User: The target is a Pseudomonas reactive intermediate/imine deaminase.
Target sequence: MAGNQTGAIQLISTANAAAPGGHYAQAVVHQGVLYVSGQLPIRADGVHSADQSFEVQAAIALDNLVAILGAAGRSTRDLLKVTVYVAGIEHWPAFDQIYARYLGEHRPARAVVPVPALHHGYLIEIEAMALATG
Starting nanobody, numbered sequentially: QVQLVESGGGLVQVGGSLRLSCVVSGSDISGANVGWYRQAPGKRREMVADIIFGTGIEYAGSVKGRFTISRDNAKKTSYLQMNNVKPEDTGVYYCRLTRDGQYWGQGTQVTVSS

Folding the sequences together gives this model.
Amino acid sequence: MAGNQTGAIQLISTANAAAPGGHYAQAVVHQGVLYVSGQLPIRADGVHSADQSFEVQAAIALDNLVAILGAAGRSTRDLLKVTVYVAGIEHWPAFDQIYARYLGEHRPARAVVPVPALHHGYLIEIEAMALATG
Amino acid sequence: QVQLVESGGGLVQVGGSLRLSCVVSGSDISGANVGWYRQAPGKRREMVADIIFGTGIEYAGSVKGRFTISRDNAKKTSYLQMNNVKPEDTGVYYCRLTRDGQYWGQGTQVTVSS
Repeated sequence: MAGNQTGAIQLISTANAAAPGGHYAQAVVHQGVLYVSGQLPIRADGVHSADQSFEVQAAIALDNLVAILGAAGRSTRDLLKVTVYVAGIEHWPAFDQIYARYLGEHRPARAVVPVPALHHGYLIEIEAMALATG
Repeated sequence: QVQLVESGGGLVQVGGSLRLSCVVSGSDISGANVGWYRQAPGKRREMVADIIFGTGIEYAGSVKGRFTISRDNAKKTSYLQMNNVKPEDTGVYYCRLTRDGQYWGQGTQVTVSS
């Protein structure tokens, strides 16, 4: 086997998604699974969007997720599980519309969870798991 | 496979205009986010303009009122019309398509001269 990939934890990093704001990686890979850290609607260039509409925030968070998947050689078609935190359940219908356009016909396991607040006053945060090899 | 090819870059005088084009092959663009990003020497790549499904068009503050993003879904083409260009607009311009994946073009150089 070229390289030792079955026992090691591999870190994933890309300049095309928001840099980590704390003690975590954008994603890690272990035993064929990619674990993507929660993505806030911070653009890859560091610009915050907390004053933007929910729809813009959701698109930025999803763009970050897609960029991280791409850094691992994957796309949304490789998603296994998506967990979405929303500050306000009233955002569910708008999220579902936007989310579907990124996923097309692919339907990973999903939860959308209302929360009292998110860091920096954001309306949405997205974490995910995906296939790491294929 | 999805490929993006930018064209239309070059030298333009301060106050002038330039139109960038991005032709997409291997994917339909009607259901995707399309955008333009730029990178000046020694700086990080920044968003210039995005067309975002469900929310419309977003521009960086530095280009608002001067640049216009558009698309022609039938031609699978995204455009960036750059008017009243300034020296700070100099850089490599990349088109981006995001849907199930994130796809970038090779970049096209825009140089604004006084």

Model: All structures and outcomes here are model predictions, untested by experiment.

User: What does G101->A do in the nanobody's CDR3?

Model: It is predicted to improve binding, making this the best design so far. Like the glycine, the alanine only grazes target V66 and S75, while binder E46 settles against target D45 despite their matching charges. These contacts hardly explain the gain; alanine may stiffen the loop.

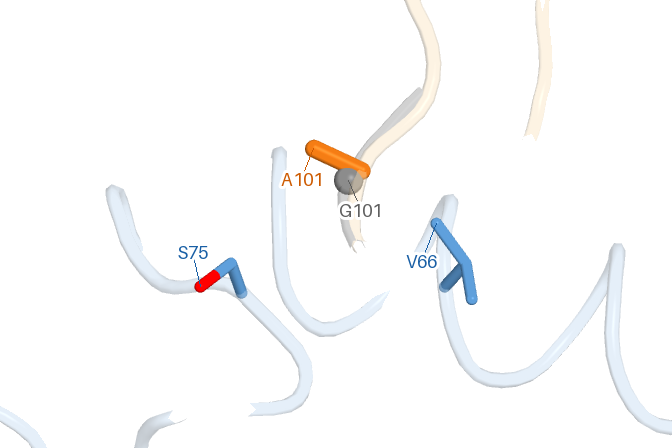
G101->A near target V66 and S75, with the old side chain gray, the new one orange and target residues blue. These views use one predicted model apiece and draw its polar contacts as dashes; the text goes by what most predictions agree on, which may be fewer bonds.

User: With A101 in place, what about N33->L in CDR1?

Model: Predicted affinity is lower, so N33 stays. The asparagine hydrogen-bonds to target Y102, whereas leucine only brushes A59, D63 and Y102. Binder T98 and Q102 gain hydrogen bonds to target D63, but these apparently do not make up for losing a polar partner for the tyrosine.

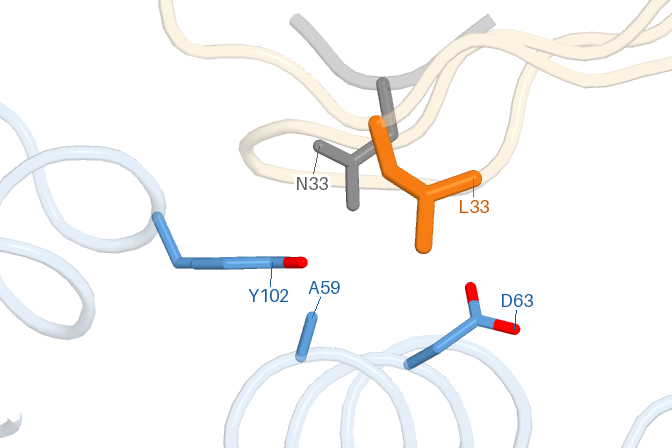
N33->L beside target A59, D63 and Y102.

User: And N33->D/D50->R, across CDR1 and CDR2?

Model: The pair is predicted to impair binding and is dropped. D33 keeps the hydrogen bond to target Y102. R50 gives up the aspartate's salt bridge to target R43 and makes only glancing contacts, while binder E58 takes over that bridge and leaves target V56. Either mutation could be responsible.

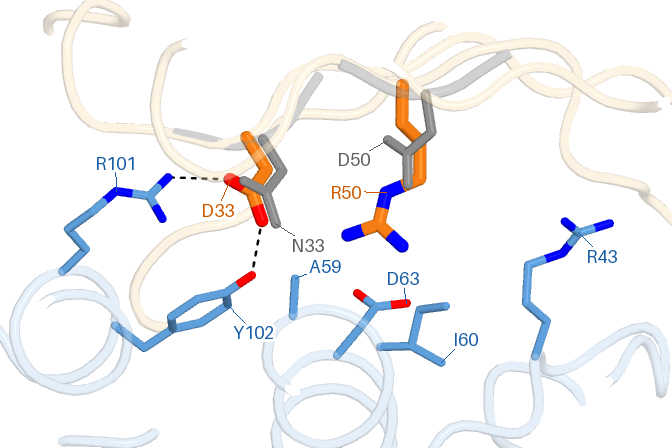
N33->D/D50->R among target R43, D63 and Y102.

User: How does G31->E/T55->I fare?

Model: This design is more likely to bind, by the model, and becomes the best design so far. In CDR1, G31 skims target R101, and E31 finds no lasting partner. In CDR2, T55 rests on target E55, and isoleucine extends that contact to I98, on a neighboring helix. Added hydrophobic packing is a plausible reason, though neither mutation is seen alone.

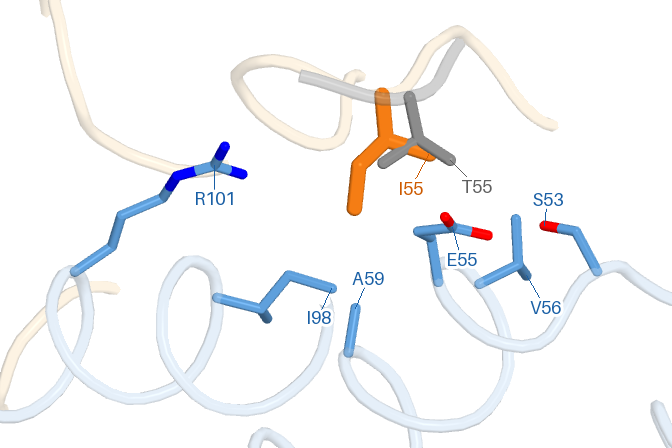
T55->I with target E55 and I98.

User: Building on that, what about N33->D/Q102->L?

Model: Predicted affinity is much lower, and neither is kept. D33 still hydrogen-bonds to target Y102 and adds a salt bridge to R101, but its charge sits near the target's acidic D63. In CDR3, leucine lies against target A67 as glutamine does. Charge repulsion and the loss of the glutamine's polar tip may both contribute.

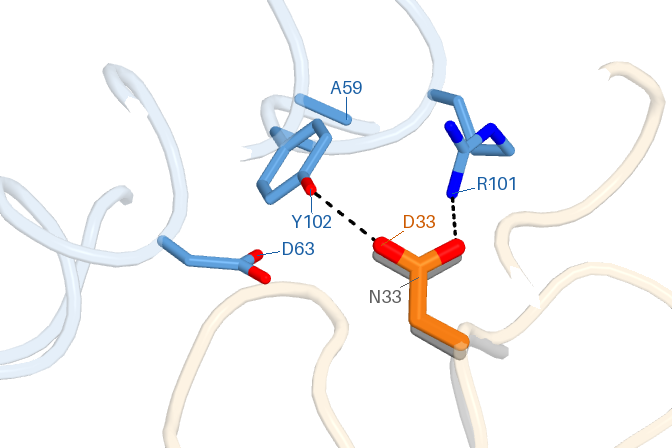
N33->D near target D63, R101 and Y102.

User: What if the pair is N33->D/A101->V?

Model: The model makes this less likely to bind than the best design so far. D33 again pairs with target R101 and Y102, and valine, like alanine, hardly reaches target V66 and S75. The contacts do not explain the decline, but a new salt bridge clearly does not guarantee a better prediction.

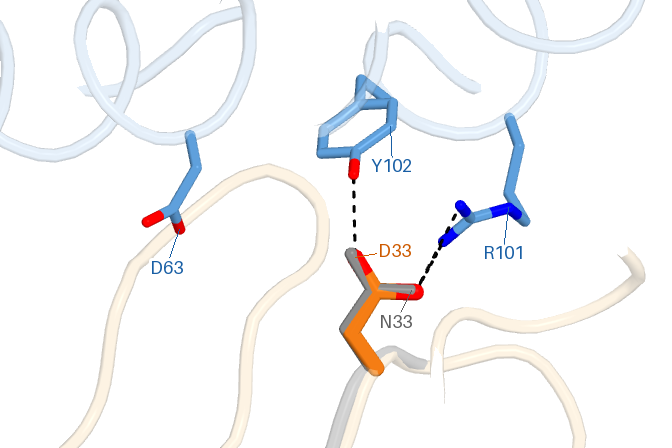
N33->D with target D63, R101 and Y102.

User: What happens with D100->G/Q102->L in CDR3?

Model: Binding is predicted to weaken, so both are set aside. D100 has a backbone hydrogen bond to target T76 and a salt bridge to R77. Glycine preserves the backbone bonding but has no charge to offer R77, and L102 still sits on target A67. The missing bridge or a floppier loop could matter, though the leucine may share the blame.

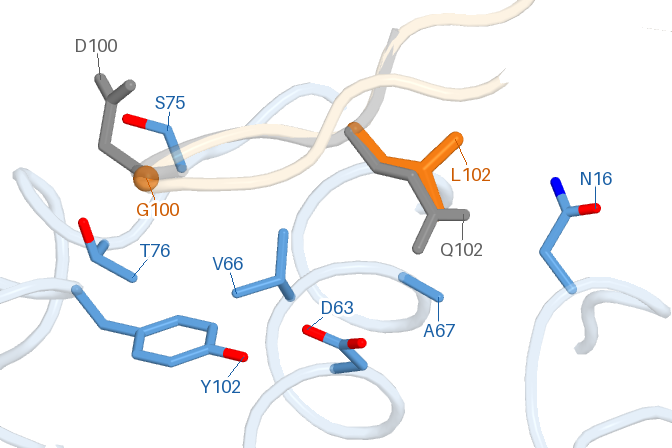
D100->G/Q102->L near target A67, S75 and T76.

User: And Q102->F alone?

Model: It is predicted to impair binding, and glutamine stays. The ring spreads beyond target A67 onto D63 and V66, while binder T98 shifts from target V66 to Y102, and binder E46 and M47 lose contacts with target D45. The extra bulk seems to disturb its surroundings.

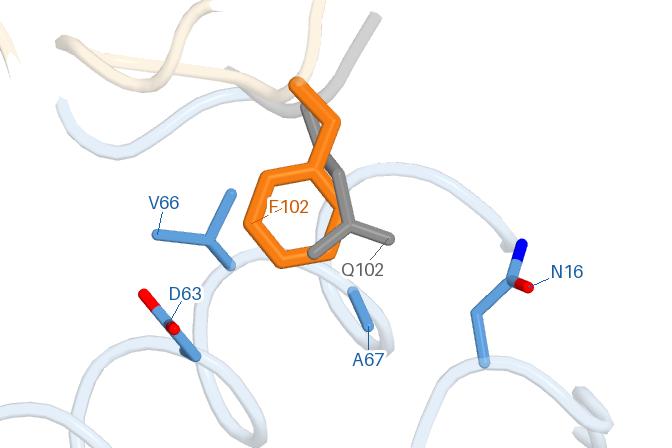
Q102->F against target D63, V66 and A67.

User: What about D50->N/F53->Y in CDR2?

Model: Predicted affinity is essentially unchanged, so the best design so far stands. Asparagine removes a negative charge near target D63 and only just reaches that residue. Tyrosine repeats the phenylalanine's packing and backbone hydrogen bond with target R101. Both swaps look tolerated, unless their effects cancel.

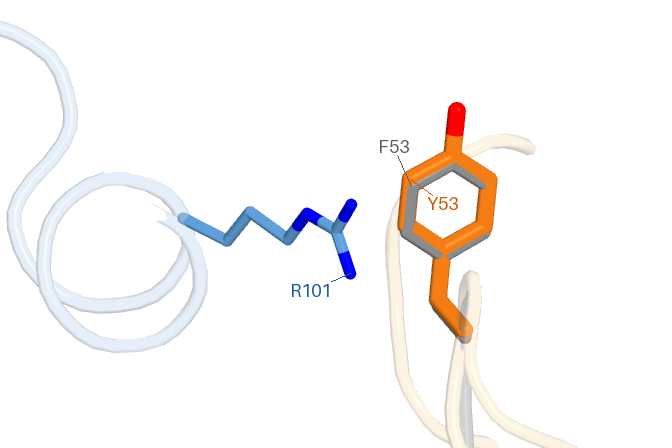
F53->Y beside target R101.

User: How about T98->D/D100->N in CDR3?

Model: This design is far less likely to bind, by the model, and is discarded. It has no reliable predicted placement, so its contacts are unknown. Beforehand, T98 lies against target V66 and D100 pairs with R77. Putting a charge beside a hydrophobic residue, near acidic D63, while neutralizing the arginine's partner could explain the drop.

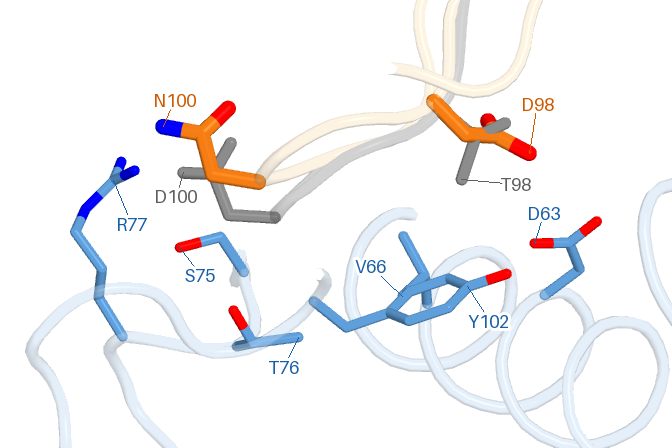
T98->D/D100->N laid onto the earlier design's pose, near target D63, V66, T76 and R77.

User: And D50->E/D100->G?

Model: Predicted affinity falls sharply, and the pair is left behind. Here too the model cannot place the nanobody with confidence. Glycine removes the charge that meets target R77, and glutamate lengthens an acid already close to target D63. Either might hurt, but no new contacts can be read.

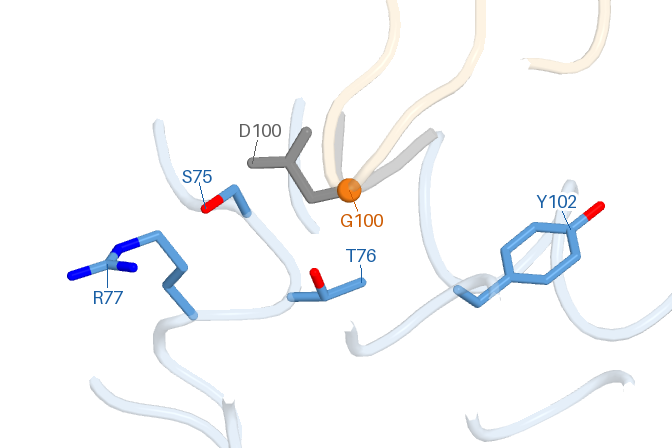
D100->G near target S75, T76 and R77.

User: What does Q102->W do?

Model: It is predicted to impair binding severely, so Q102 remains. Tryptophan reaches target N16 and D63 as well as the glutamine's partner, A67. Together with the phenylalanine result, this suggests that a large ring fits poorly here, however much surface it touches.

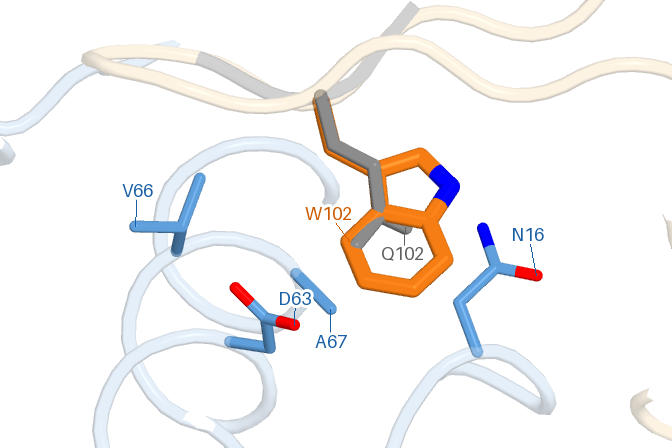
Q102->W against target N16, D63 and A67.

User: What about I52->L/F53->A in CDR2?

Model: Predicted affinity is higher, and this is now the best design so far. I52 contacts target A59, while leucine covers both V56 and A59 on that helix. Alanine gives up the packing and backbone hydrogen bond that F53 makes with target R101, and binder E31 now forms a salt bridge to that arginine. Removing the ring may make room for the bridge, but the leucine's fit could matter as much.

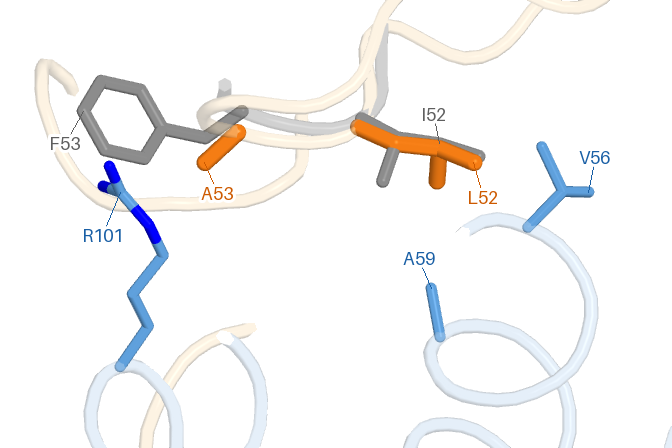
I52->L/F53->A with target V56, A59 and R101.

User: From there, what does I55->R do?

Model: The model finds it much less likely to bind, and isoleucine is retained. I55 nestles against target E55 and I98, whereas arginine holds no stable contact, even with the glutamate. This spot appears to reward hydrophobic packing over a possible charge pair.

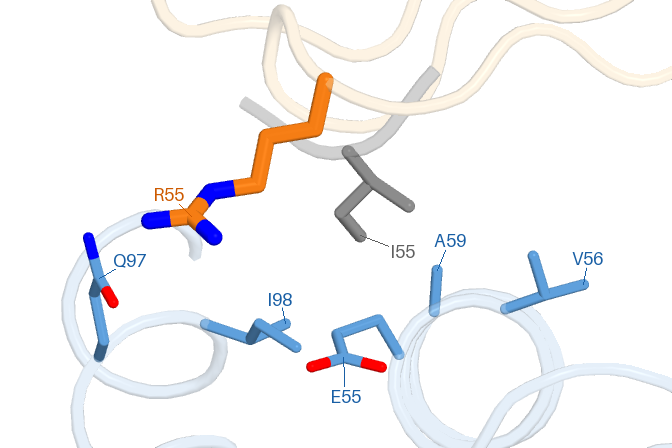
I55->R near target E55 and I98.

User: And L52->F/G54->D?

Model: These mutations are predicted to impair binding and are not adopted. Phenylalanine keeps target A59 but trades V56 for I60. D54 forms a salt bridge to target R101, which glycine scarcely touches. Losing V56 or the glycine's backbone freedom may outweigh a bridge to an arginine that binder E31 already serves.

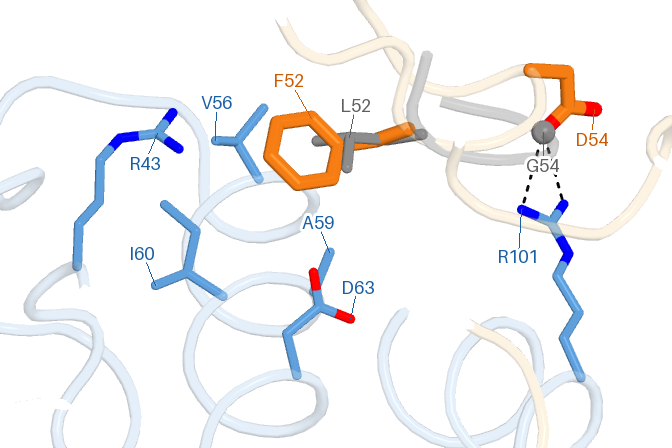
L52->F/G54->D near target V56, A59, I60 and R101.

User: How does T98->V fare in CDR3?

Model: Predicted affinity stays about level, so T98 is kept. Valine, similar in shape, maintains the contact with target V66 and also leans on D63 and Y102. The threonine's hydroxyl appears dispensable.

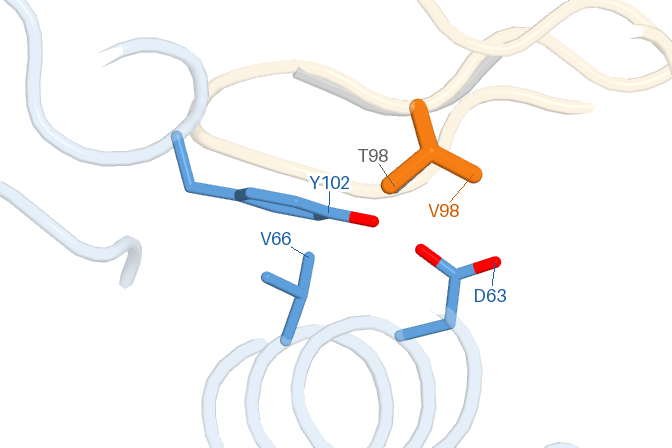
T98->V with target D63, V66 and Y102.

User: What about D50->E/L52->A?

Model: This design is far less likely to bind, by the model, and is not carried forward. E50, like the aspartate, bridges to target R43 and sits near D63. Alanine is too short to hold the leucine's contacts with target V56 and A59. Binder N33 also loses a hydrogen bond to target D63, and W104 leaves target N16. Lost packing is a likely factor, but D50->E appears in another steep decline and may contribute.

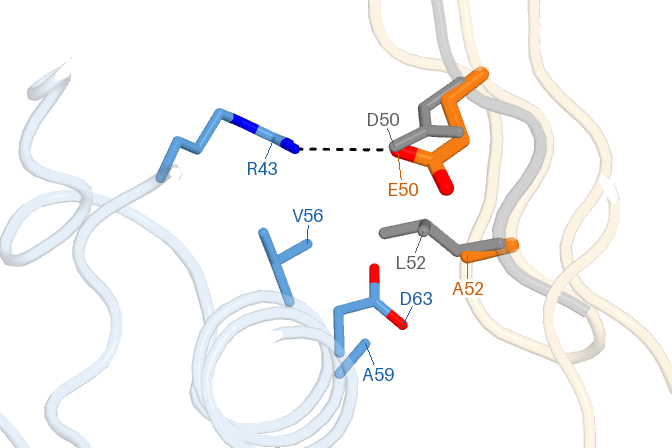
D50->E/L52->A near target R43, V56, A59 and D63.

User: Which design is best overall, and what does this target want?

Model: The best carries G31->E/I52->L/F53->A/T55->I/G101->A. Its predicted affinity is much higher than the starting nanobody's, and its interface is modelled with confidence.

Final sequence: QVQLVESGGGLVQVGGSLRLSCVVSGSDISEANVGWYRQAPGKRREMVADILAGIGIEYAGSVKGRFTISRDNAKKTSYLQMNNVKPEDTGVYYCRLTRDAQYWGQGTQVTVSS

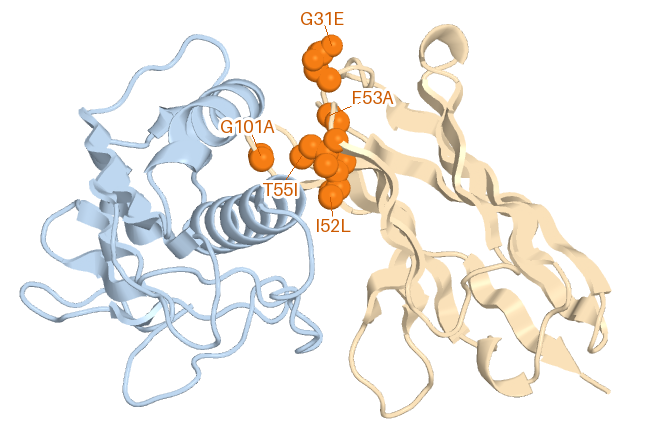
The final complex, with the target pale blue, the binder pale orange and side chains that differ from the start as orange spheres.

The predictions favor medium-sized hydrophobic side chains in CDR2: binder L52 on target V56 and A59, and I55 on target E55 and I98. Alanine serves at binder positions 53 and 101, and position 98 takes threonine or valine against target V66.

Around this packing, the favored design pairs acids with the target's arginines: E31 with R101, D50 with R43 and D100 with R77, although a design with asparagine at 50 holds level. Binder D100 also bonds to target T76 through its backbone, and neutral N33 hydrogen-bonds to target D63 and Y102. Binder R96, never varied, bridges to D63, and the framework around binder R44 and M47 meets the target's R43 to D45 loop.

The predictions argue against leucine at binder position 33, arginine at 55 and aromatic rings in place of Q102, which rests on target A67. With less certainty, since these mutations come only in pairs, they also disfavor aspartate at 33 or 98, glutamate or arginine at 50, alanine or phenylalanine at 52, leucine at 102, and removing the acid at 100.